# Reading a nanobody interface with ClpS

Our target is the ATP-dependent Clp protease adaptor ClpS from a Bacteroidota bacterium: MNADYINNPKMDEASSKRGGLNKFLILHNDDFHTFDYVVDALVEVCNHDSAQAEQCAYIAHYKGKCDIKKGRFDKLNVMKQELLEKELIVTIE

Our starting binder is a nanobody of 117 residues: DVQLVESGGGVVQPGGSLRLSCVASGYSISNSLMGWYRQAPGKEREKVAHITTKGTTNYADSAKGRFTISRDESKNTVYLQMNSLRPEDTAAYYCRAHDLLTADAYWGQGTLVTVSS

The two are predicted to dock like this:
């Protein structure tokens, strides 16, 4: 696992221990969408501020993928479905 | 194993039409963004069109108004209808599947389109 792909908001170890098995919502780079489209989608669906969304889009573009949210599966799955409706490629890992 | 096999390429005169087909095997296209890409000699591969699982389409500027992408899930096939072909459309055309749920991507081997002037 590569910590360089983890983005804000930051996780702490106490959160991991209390939450049980936490999952990550992962944005994957695609050839279809502009930088601004991706940024707007992250702001709208994941409640990122503009700087956070821009950093995630940048990391996905240059590193191939970016962790965009951490949480329990059912919460992340709602976000995943909303991003899939926008034709973005997202997985939960 | 997953395979995407393109067909329908050939030699055509300017102003002519071709329909490309991309048949998937070992994989259902139902969860994939499907796209057509092309690569002319000495150039980078470029997107021509894509179609989502819901049928929403997007086209490169060079293809708008002339090309139509479509999908037929009952045949596990994606099409590219190319009309009003020009010499600059000469390229190898590749089908791509990108699974929305797994993020896996698959490429076909390509089919050659030559538009002779």
């Amino acid at each position: 696992m590569n910590a360089d792909y983890i983005n804000n908001p930051k996780m702490d170890e106490a959160s991991s221990k209390r939450g049980g098995l936490n999952k990550f919502l992962i944005l994957h780079n695609d050839d279809f969408h502009t930088f601004d489209y991706v940024v707007d989608a992250l702001v709208e669906v994941c409640n990122h501020d503009s700087a956070q969304a821009e950093q995630c889009a940048y990391i996905a573009h240059y590193k191939g993928k970016c962790d965009i949210k951490k949480g329990r599966f059912d919460k992340l799955n709602v976000m995943k479905q909303e991003l899939l409706e926008k034709e973005l490629i997202v997985t939960i890992e | 194993d997953v395979q995407l096999v393109e067909s329908g390429g050939g030699v055509v005169q300017p102003g002519g039409s071709l329909r490309l087909s991309c048949v998937a095997s070992g994989y259902s296209i139902s969860n994939s963004l499907m796209g057509w890409y092309r690569q002319a000699p000495g150039k980078e591969r470029e997107k021509v069109a894509h179609i989502t699982t819901k049928g929403t389409t997007n086209y490169a500027d060079s293809a708008k108004g002339r090309f139509t992408i479509s999908r037929d899930e009952s045949k596990n096939t994606v099409y590219l209808q190319m009309n009003s072909l020009r010499p600059e459309d000469t390229a190898a055309y590749y089908c791509r599947a990108h699974d929305l749920l797994t993020a896996d991507a698959y490429w076909g081997q390509g089919t050659l389109v030559t538009v002779s002037s």

The site on ClpS has two main stretches. One runs from His28, in a strand, through a loop bearing Asp31, Phe32 and His33, to Tyr37 in a helix. The other runs from helical Lys80 and Leu84 to Lys86, through a loop bearing Glu87, into the strand of Ile89, Val90 and Thr91. Numbering is sequential along each chain, with no antibody scheme.

Every structure here is modelled, and every effect on binding is judged by computation rather than measured. Each mutant is compared with the parent sequence, meaning the best design so far. We begin with a nanobody that cannot be placed reliably on the target.

## The CDR loops

What do Leu100Val and Thr102Gly, together in CDR3, do to complex formation?

Prediction: Complex formation is disfavoured. Both substitutions trim side chains, but without a dependable pose we cannot trace the loss to either one.

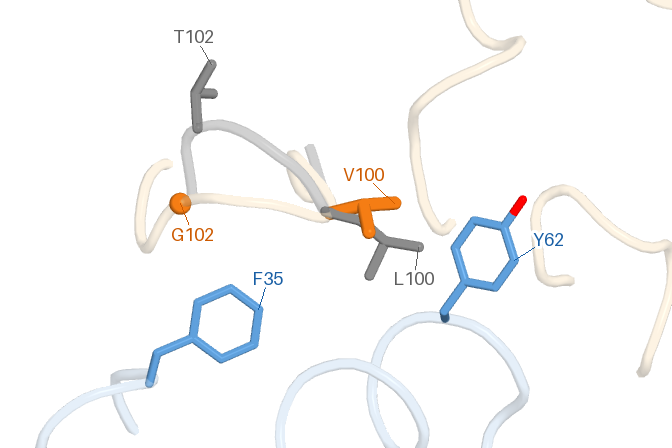
Leu100Val and Thr102Gly near target Phe35 and Tyr62, with the old binder laid onto the new pose, old side chains gray, new ones orange and target residues blue. Throughout, dashed lines are the polar contacts of just the one model drawn; the text follows the consensus of the predictions, so the two can differ.

Would passing over the Ser30Arg and Ala103Gly double mutant mean missing a better binder?

Prediction: No, binding is expected to decline. CDR1 gains a positive charge and CDR3 loses a methyl group, but the placement remains uncertain and their effects cannot be separated.

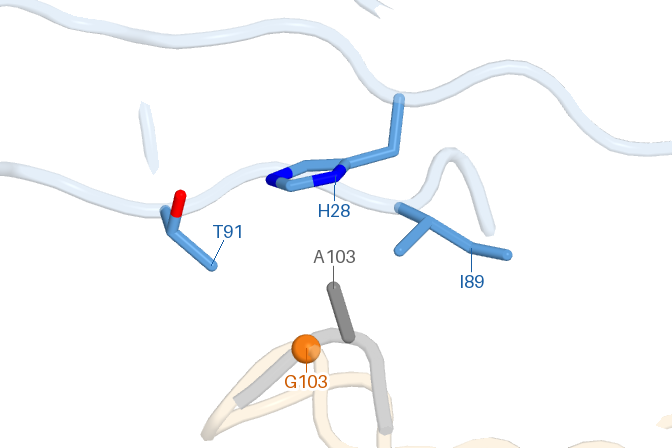
Ala103Gly with target His28, Ile89 and Thr91.

Is binding enhanced by Thr56Ser in CDR2?

Prediction: No, it is essentially unaltered. Serine keeps the hydroxyl and gives up a methyl group. The pose is still unresolved, and we keep threonine.

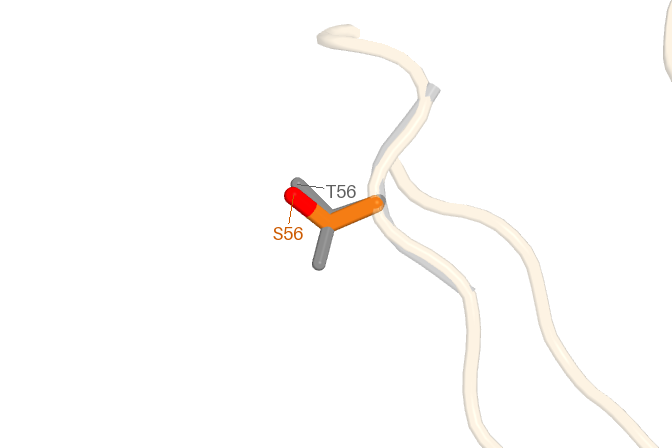
Thr56Ser, with the old binder overlaid on the new pose and no target residue near enough to draw.

Would Thr56Lys bind more weakly than the parent sequence, or more strongly?

Prediction: More weakly, most likely. A long, positively charged side chain at this CDR2 position does not settle the nanobody, and no trustworthy contacts explain the decline.

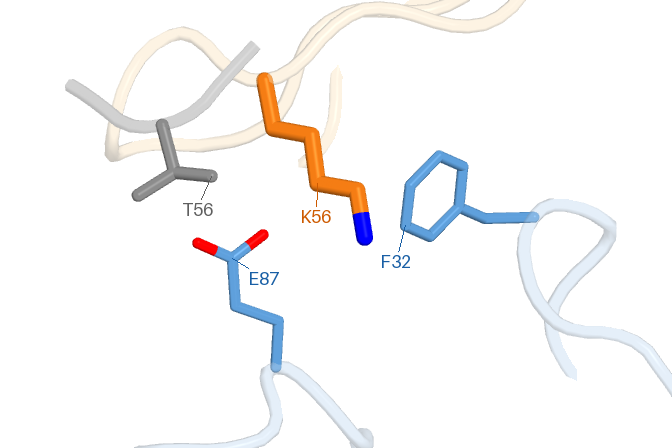
Thr56Lys with target Phe32 and Glu87.

Suppose we introduce Ala103Leu in CDR3. What happens to binding?

Prediction: Binding decreases. Leucine adds hydrophobic bulk, though the model is too uncertain to show what that bulk meets.

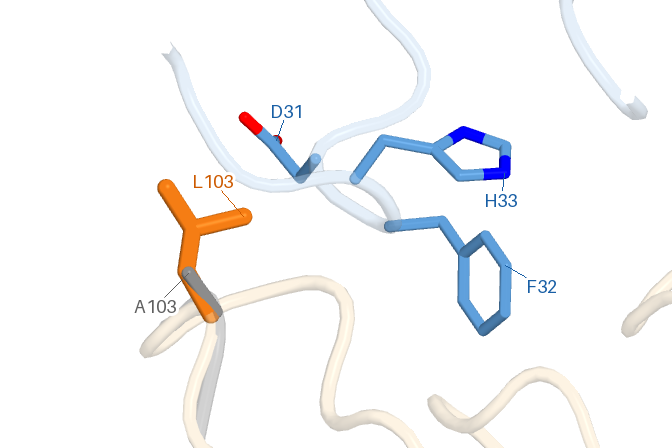
Ala103Leu in overlay, with target Asp31, Phe32 and His33.

Does Leu100Val on its own damage the interface?

Prediction: Yes, binding likely suffers. The shorter, beta-branched side chain is thus unfavourable even with binder Thr102 intact, although we still have no firm pose to say why.

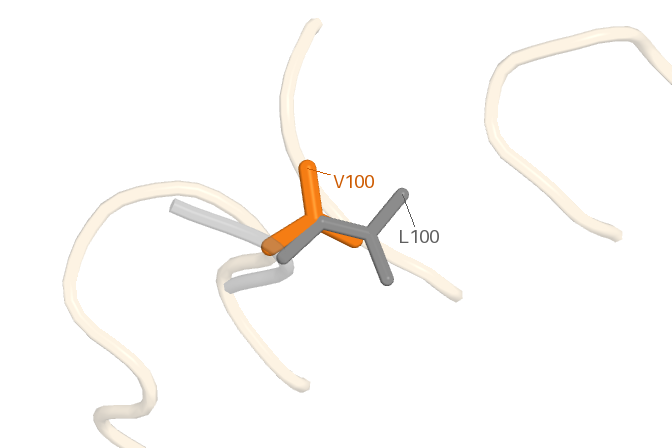
Leu100Val in overlay, with no target residue within drawing range.

How does Leu100Gly affect complex formation?

Prediction: It is disfavoured. Valine and glycine both fall short of leucine, which suggests that its hydrophobic reach matters, but neither mutant offers reliable contacts to confirm this.

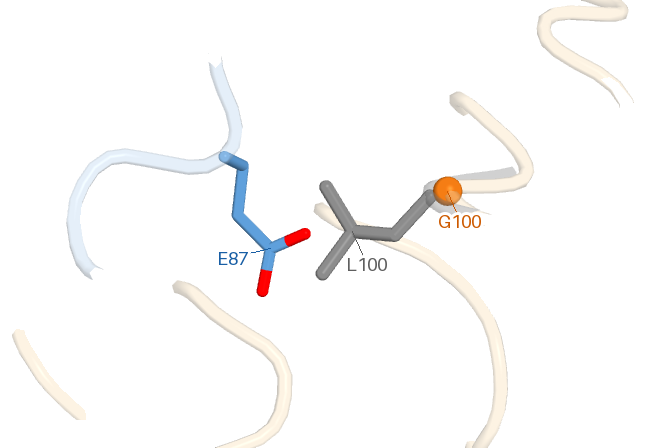
Leu100Gly in overlay, with target Glu87.

If we set aside the CDR3 pair Thr102Met and Ala103Val, do we miss a better binder?

Prediction: No, computed binding falls. Both side chains become larger and more hydrophobic, yet the nanobody finds no convincing position, and the cause stays open.

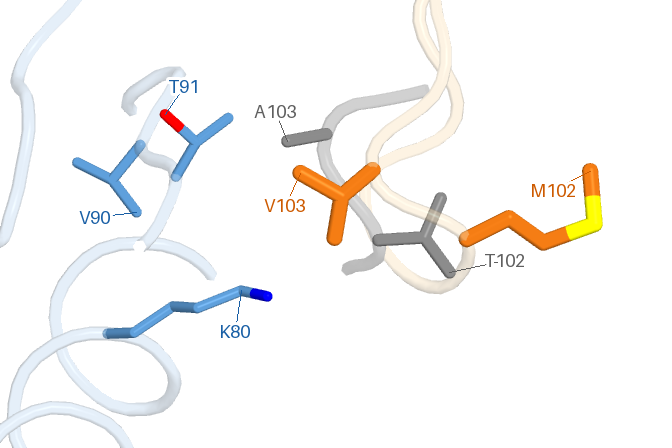
Thr102Met and Ala103Val in overlay, with target Lys80, Val90 and Thr91.

Does Arg96Thr, at the base of CDR3, enhance binding?

Prediction: No, binding is diminished. Losing a positive charge could be costly against a site with several acidic residues, though that is an inference from chemistry alone. The starting design remains our parent sequence.

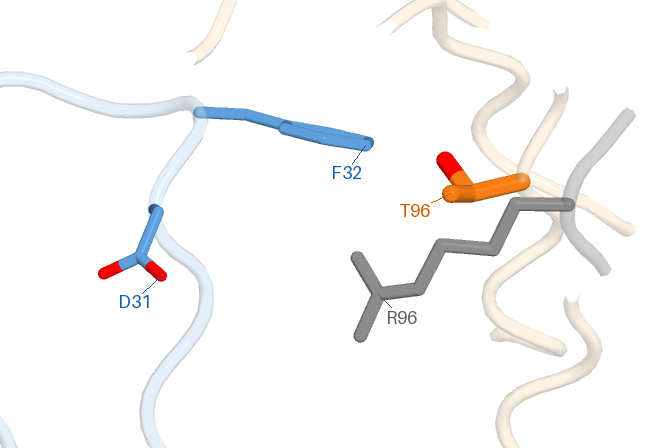
Arg96Thr with target Asp31 and Phe32.

## CDR2 and the target's Phe32 loop

Would Asn58Ser in CDR2 make binding weaker or stronger?

Prediction: Stronger, most likely. The nanobody now takes a credible pose, with Ser58 resting against target Phe32. A smaller polar side chain may let CDR2 approach the ring, but we have no reliable earlier pose for comparison. We carry Ser58 forward.

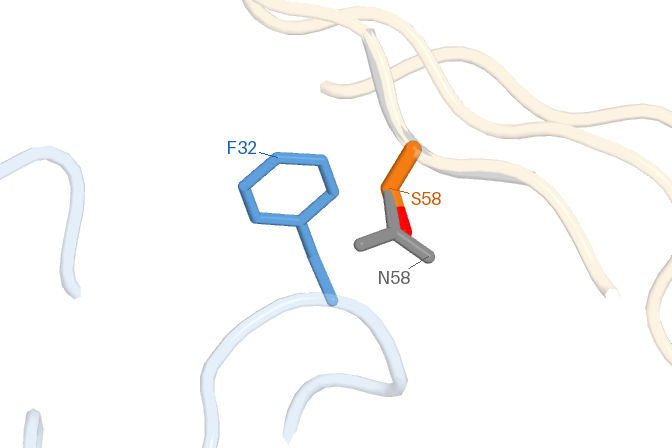
Asn58Ser in overlay, with target Phe32.

What happens to binding if we now introduce Thr56Arg?

Prediction: Binding increases greatly. Thr56 only grazes target Phe32. Arginine lies against that ring, hydrogen bonds to target His33 and the backbone of Lys86, and forms a salt bridge with Glu87. Elsewhere, binder Leu101 gains contact with target Leu84, while binder His50 loses its packing on Phe32 and its hydrogen bond to the Asp31 backbone.

Arginine's length and its broad guanidinium group, with several hydrogen bond donors, plausibly let it join both stretches of the site. The earlier lysine result hints that charge alone is insufficient, although that mutant has a different parent sequence. Arg56 stays.

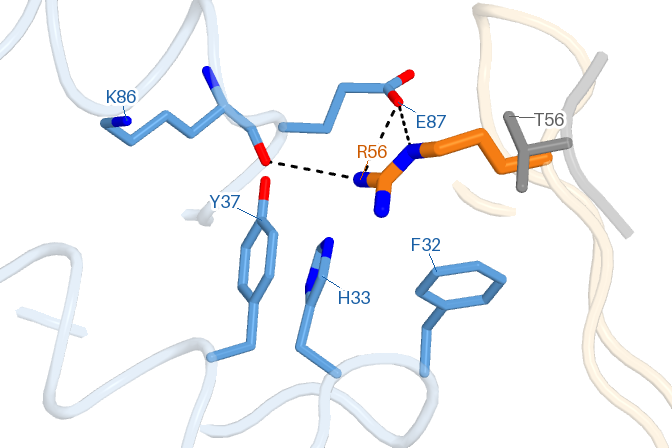
Thr56Arg with target Phe32, His33, Tyr37, Lys86 and Glu87.

Can you tell whether His50Ala in CDR2 damages the interface?

Prediction: It likely benefits binding. His50 by now only packs against target Asp31, and alanine trades that for a light touch on Phe32. The contacts do not explain the gain well; perhaps a bulky polar ring without its hydrogen bond costs more than it contributes. Ala50 joins the parent sequence.

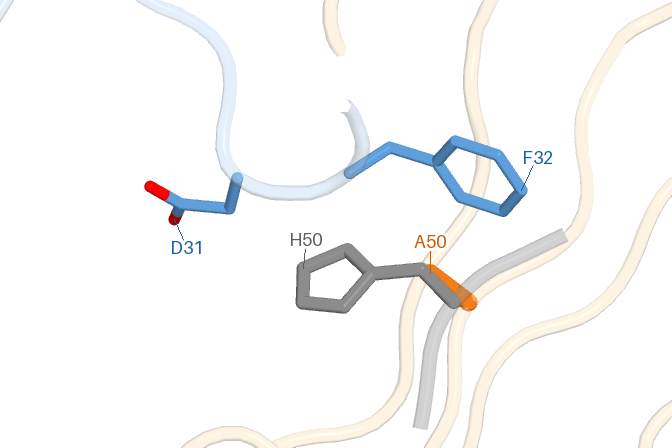
His50Ala with target Asp31 and Phe32.

## Around target Glu87 and the adjoining strand

What do Thr53Gly in CDR2 and Leu101Ser in CDR3 together do to complex formation?

Prediction: Complex formation is favoured. Gly53 gives up threonine's side-chain hydrogen bond to target Glu87 but keeps the one made by its backbone. Ser101 still touches target Leu84, as leucine does, and adds a backbone hydrogen bond to Lys80. Next door, binder Leu100 gains a main-chain hydrogen bond with the backbone of target Val90.

Smaller side chains may allow the backbones to sit closer, but we cannot credit either substitution alone. Both go forward.

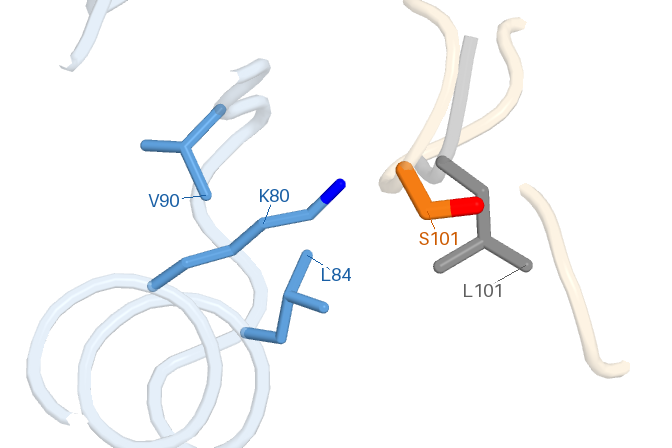
Leu101Ser with target Lys80, Leu84 and Val90.

Would leaving out Thr52Arg, in CDR2, mean missing a better binder?

Prediction: No, binding is expected to drop sharply. Thr52 fits against target Phe32 and Glu87 and hydrogen bonds to the latter. With arginine, the nanobody no longer has a dependable pose. This position probably lacks room for so long a side chain, however attractive the nearby negative charge.

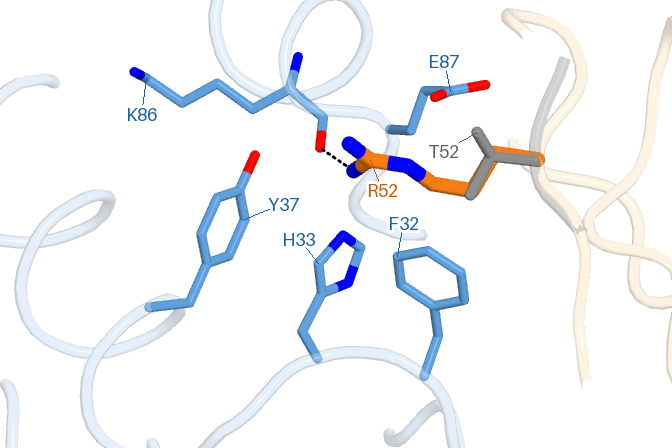
Thr52Arg with target Phe32, His33, Tyr37, Lys86 and Glu87.

Is binding enhanced by Thr52Ile combined with Ser101Lys?

Prediction: No, it is greatly diminished. Ile52 preserves the packing against target Phe32 and Glu87 but has no hydroxyl for the hydrogen bond. Lys101 loses the backbone bond to target Lys80 and merely brushes that residue, Leu84, Val90 and Thr91. The bonds from binder Gly53 to Glu87 and from binder Arg56 to the Lys86 backbone also disappear.

The missing hydroxyl could be responsible, as could a long positive side chain beside target Lys80. This pair does not distinguish them.

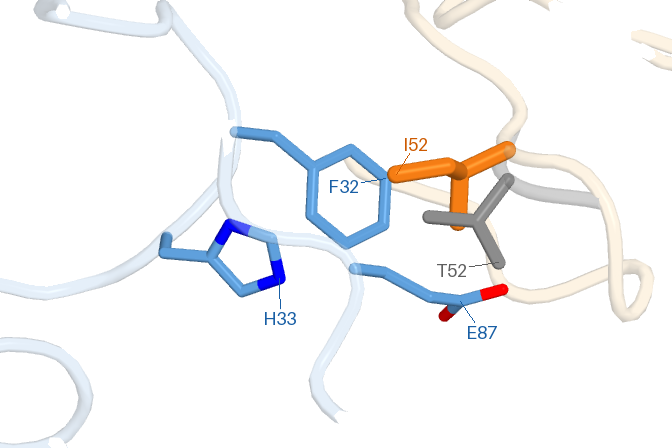
Thr52Ile with target Phe32, His33 and Glu87.

Would Ala103Leu bind more weakly or more strongly than the present parent sequence?

Prediction: Far more weakly, most likely. Ala103 sits against target His28. Leucine also reaches Thr91, and binder Lys54 picks up contact with target Glu85. However, the backbone hydrogen bonds from binder Leu100 to Val90 and from Ser101 to Lys80 are lost. The added bulk seems to shift CDR3 out of position, and extra packing does not compensate.

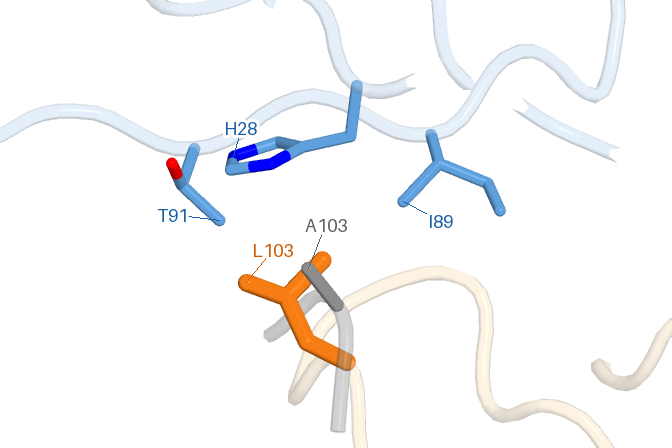
Ala103Leu with target His28, Ile89 and Thr91.

## Binder positions 58 and 56, beside Phe32

Suppose we restore asparagine with Ser58Asn. What happens to binding?

Prediction: Binding stays about level. Asparagine keeps the contact with target Phe32 and adds a hydrogen bond to its backbone, with no evident net benefit. Serine's earlier advantage therefore appears to depend on the surrounding sequence. We retain Ser58.

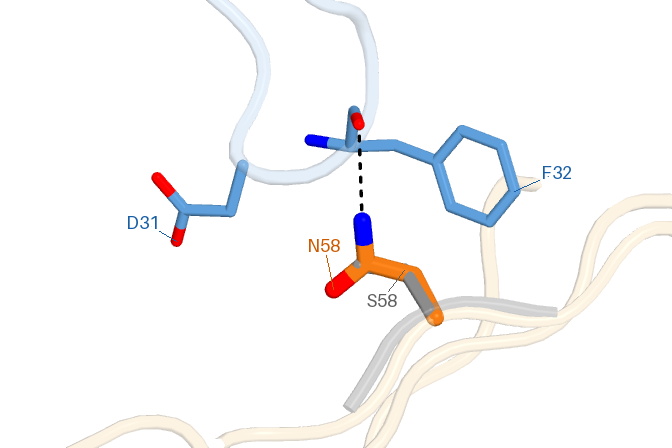
Ser58Asn with target Asp31 and Phe32.

Does restoring threonine with Arg56Thr damage the interface?

Prediction: Yes, binding likely suffers. Threonine still meets target Phe32, but loses arginine's packing against target Tyr37, the hydrogen bonds to His33 and the Lys86 backbone, and the salt bridge with Glu87. This supports the idea that arginine's reach and polar tip both matter.

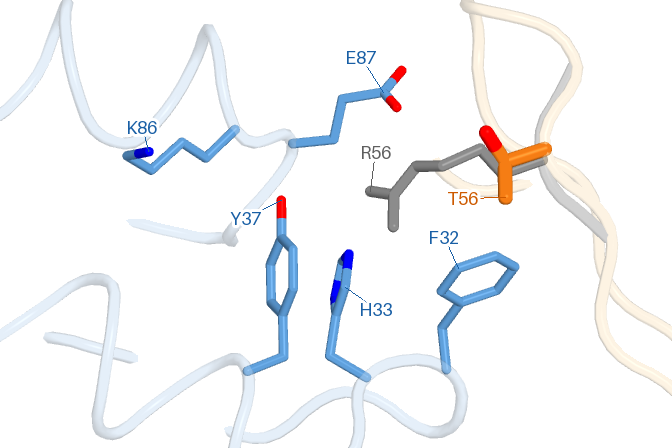
Arg56Thr with target Phe32, His33, Tyr37, Lys86 and Glu87.

## The whole interface

The best design carries His50Ala, Thr53Gly, Thr56Arg, Asn58Ser and Leu101Ser. It has a confidently modelled interface and is predicted to bind far better than the start.

Its sequence is: DVQLVESGGGVVQPGGSLRLSCVASGYSISNSLMGWYRQAPGKEREKVAAITGKGRTSYADSAKGRFTISRDESKNTVYLQMNSLRPEDTAAYYCRAHDLSTADAYWGQGTLVTVSS

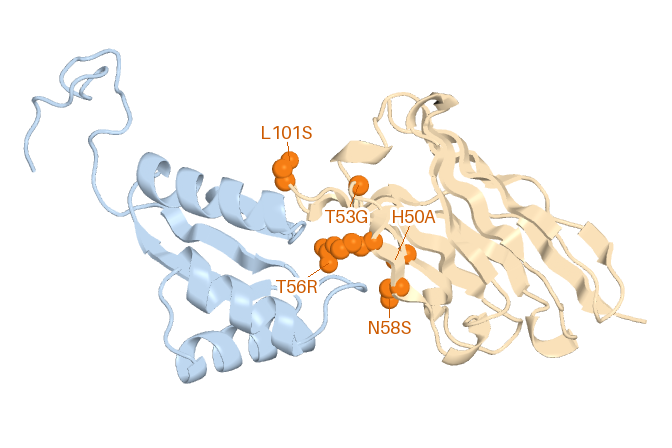
The final complex, with ClpS pale blue, the nanobody pale orange and side chains that differ from the start as orange spheres.

So what does ClpS want from a binder? Around target Phe32 and Glu87, the predictions favour a CDR2 with one long arginine at 56 and a compact, hydrogen-bonding threonine at 52. Alanine suits position 50, while 58 accepts serine or asparagine in the final setting. The backbones of binder Gly53 and Lys54 also bond to Glu87, and Lys54 forms a salt bridge with target Glu85.

At target Asp31, the model favours positive and polar partners: a salt bridge from binder Arg96, supported by hydrogen bonds from the nanobody's framework Tyr37 and Lys47.

In CDR3, the predictions favour leucine at 100, lying against target Glu87 and Ile89, with small residues at 101 and 103 that appear to permit backbone bonds to target Lys80 and Val90. They argue against shortening Leu100, replacing Arg56 or Arg96 with threonine, placing arginine at 52 or leucine at 103, and combining Ile52 with Lys101.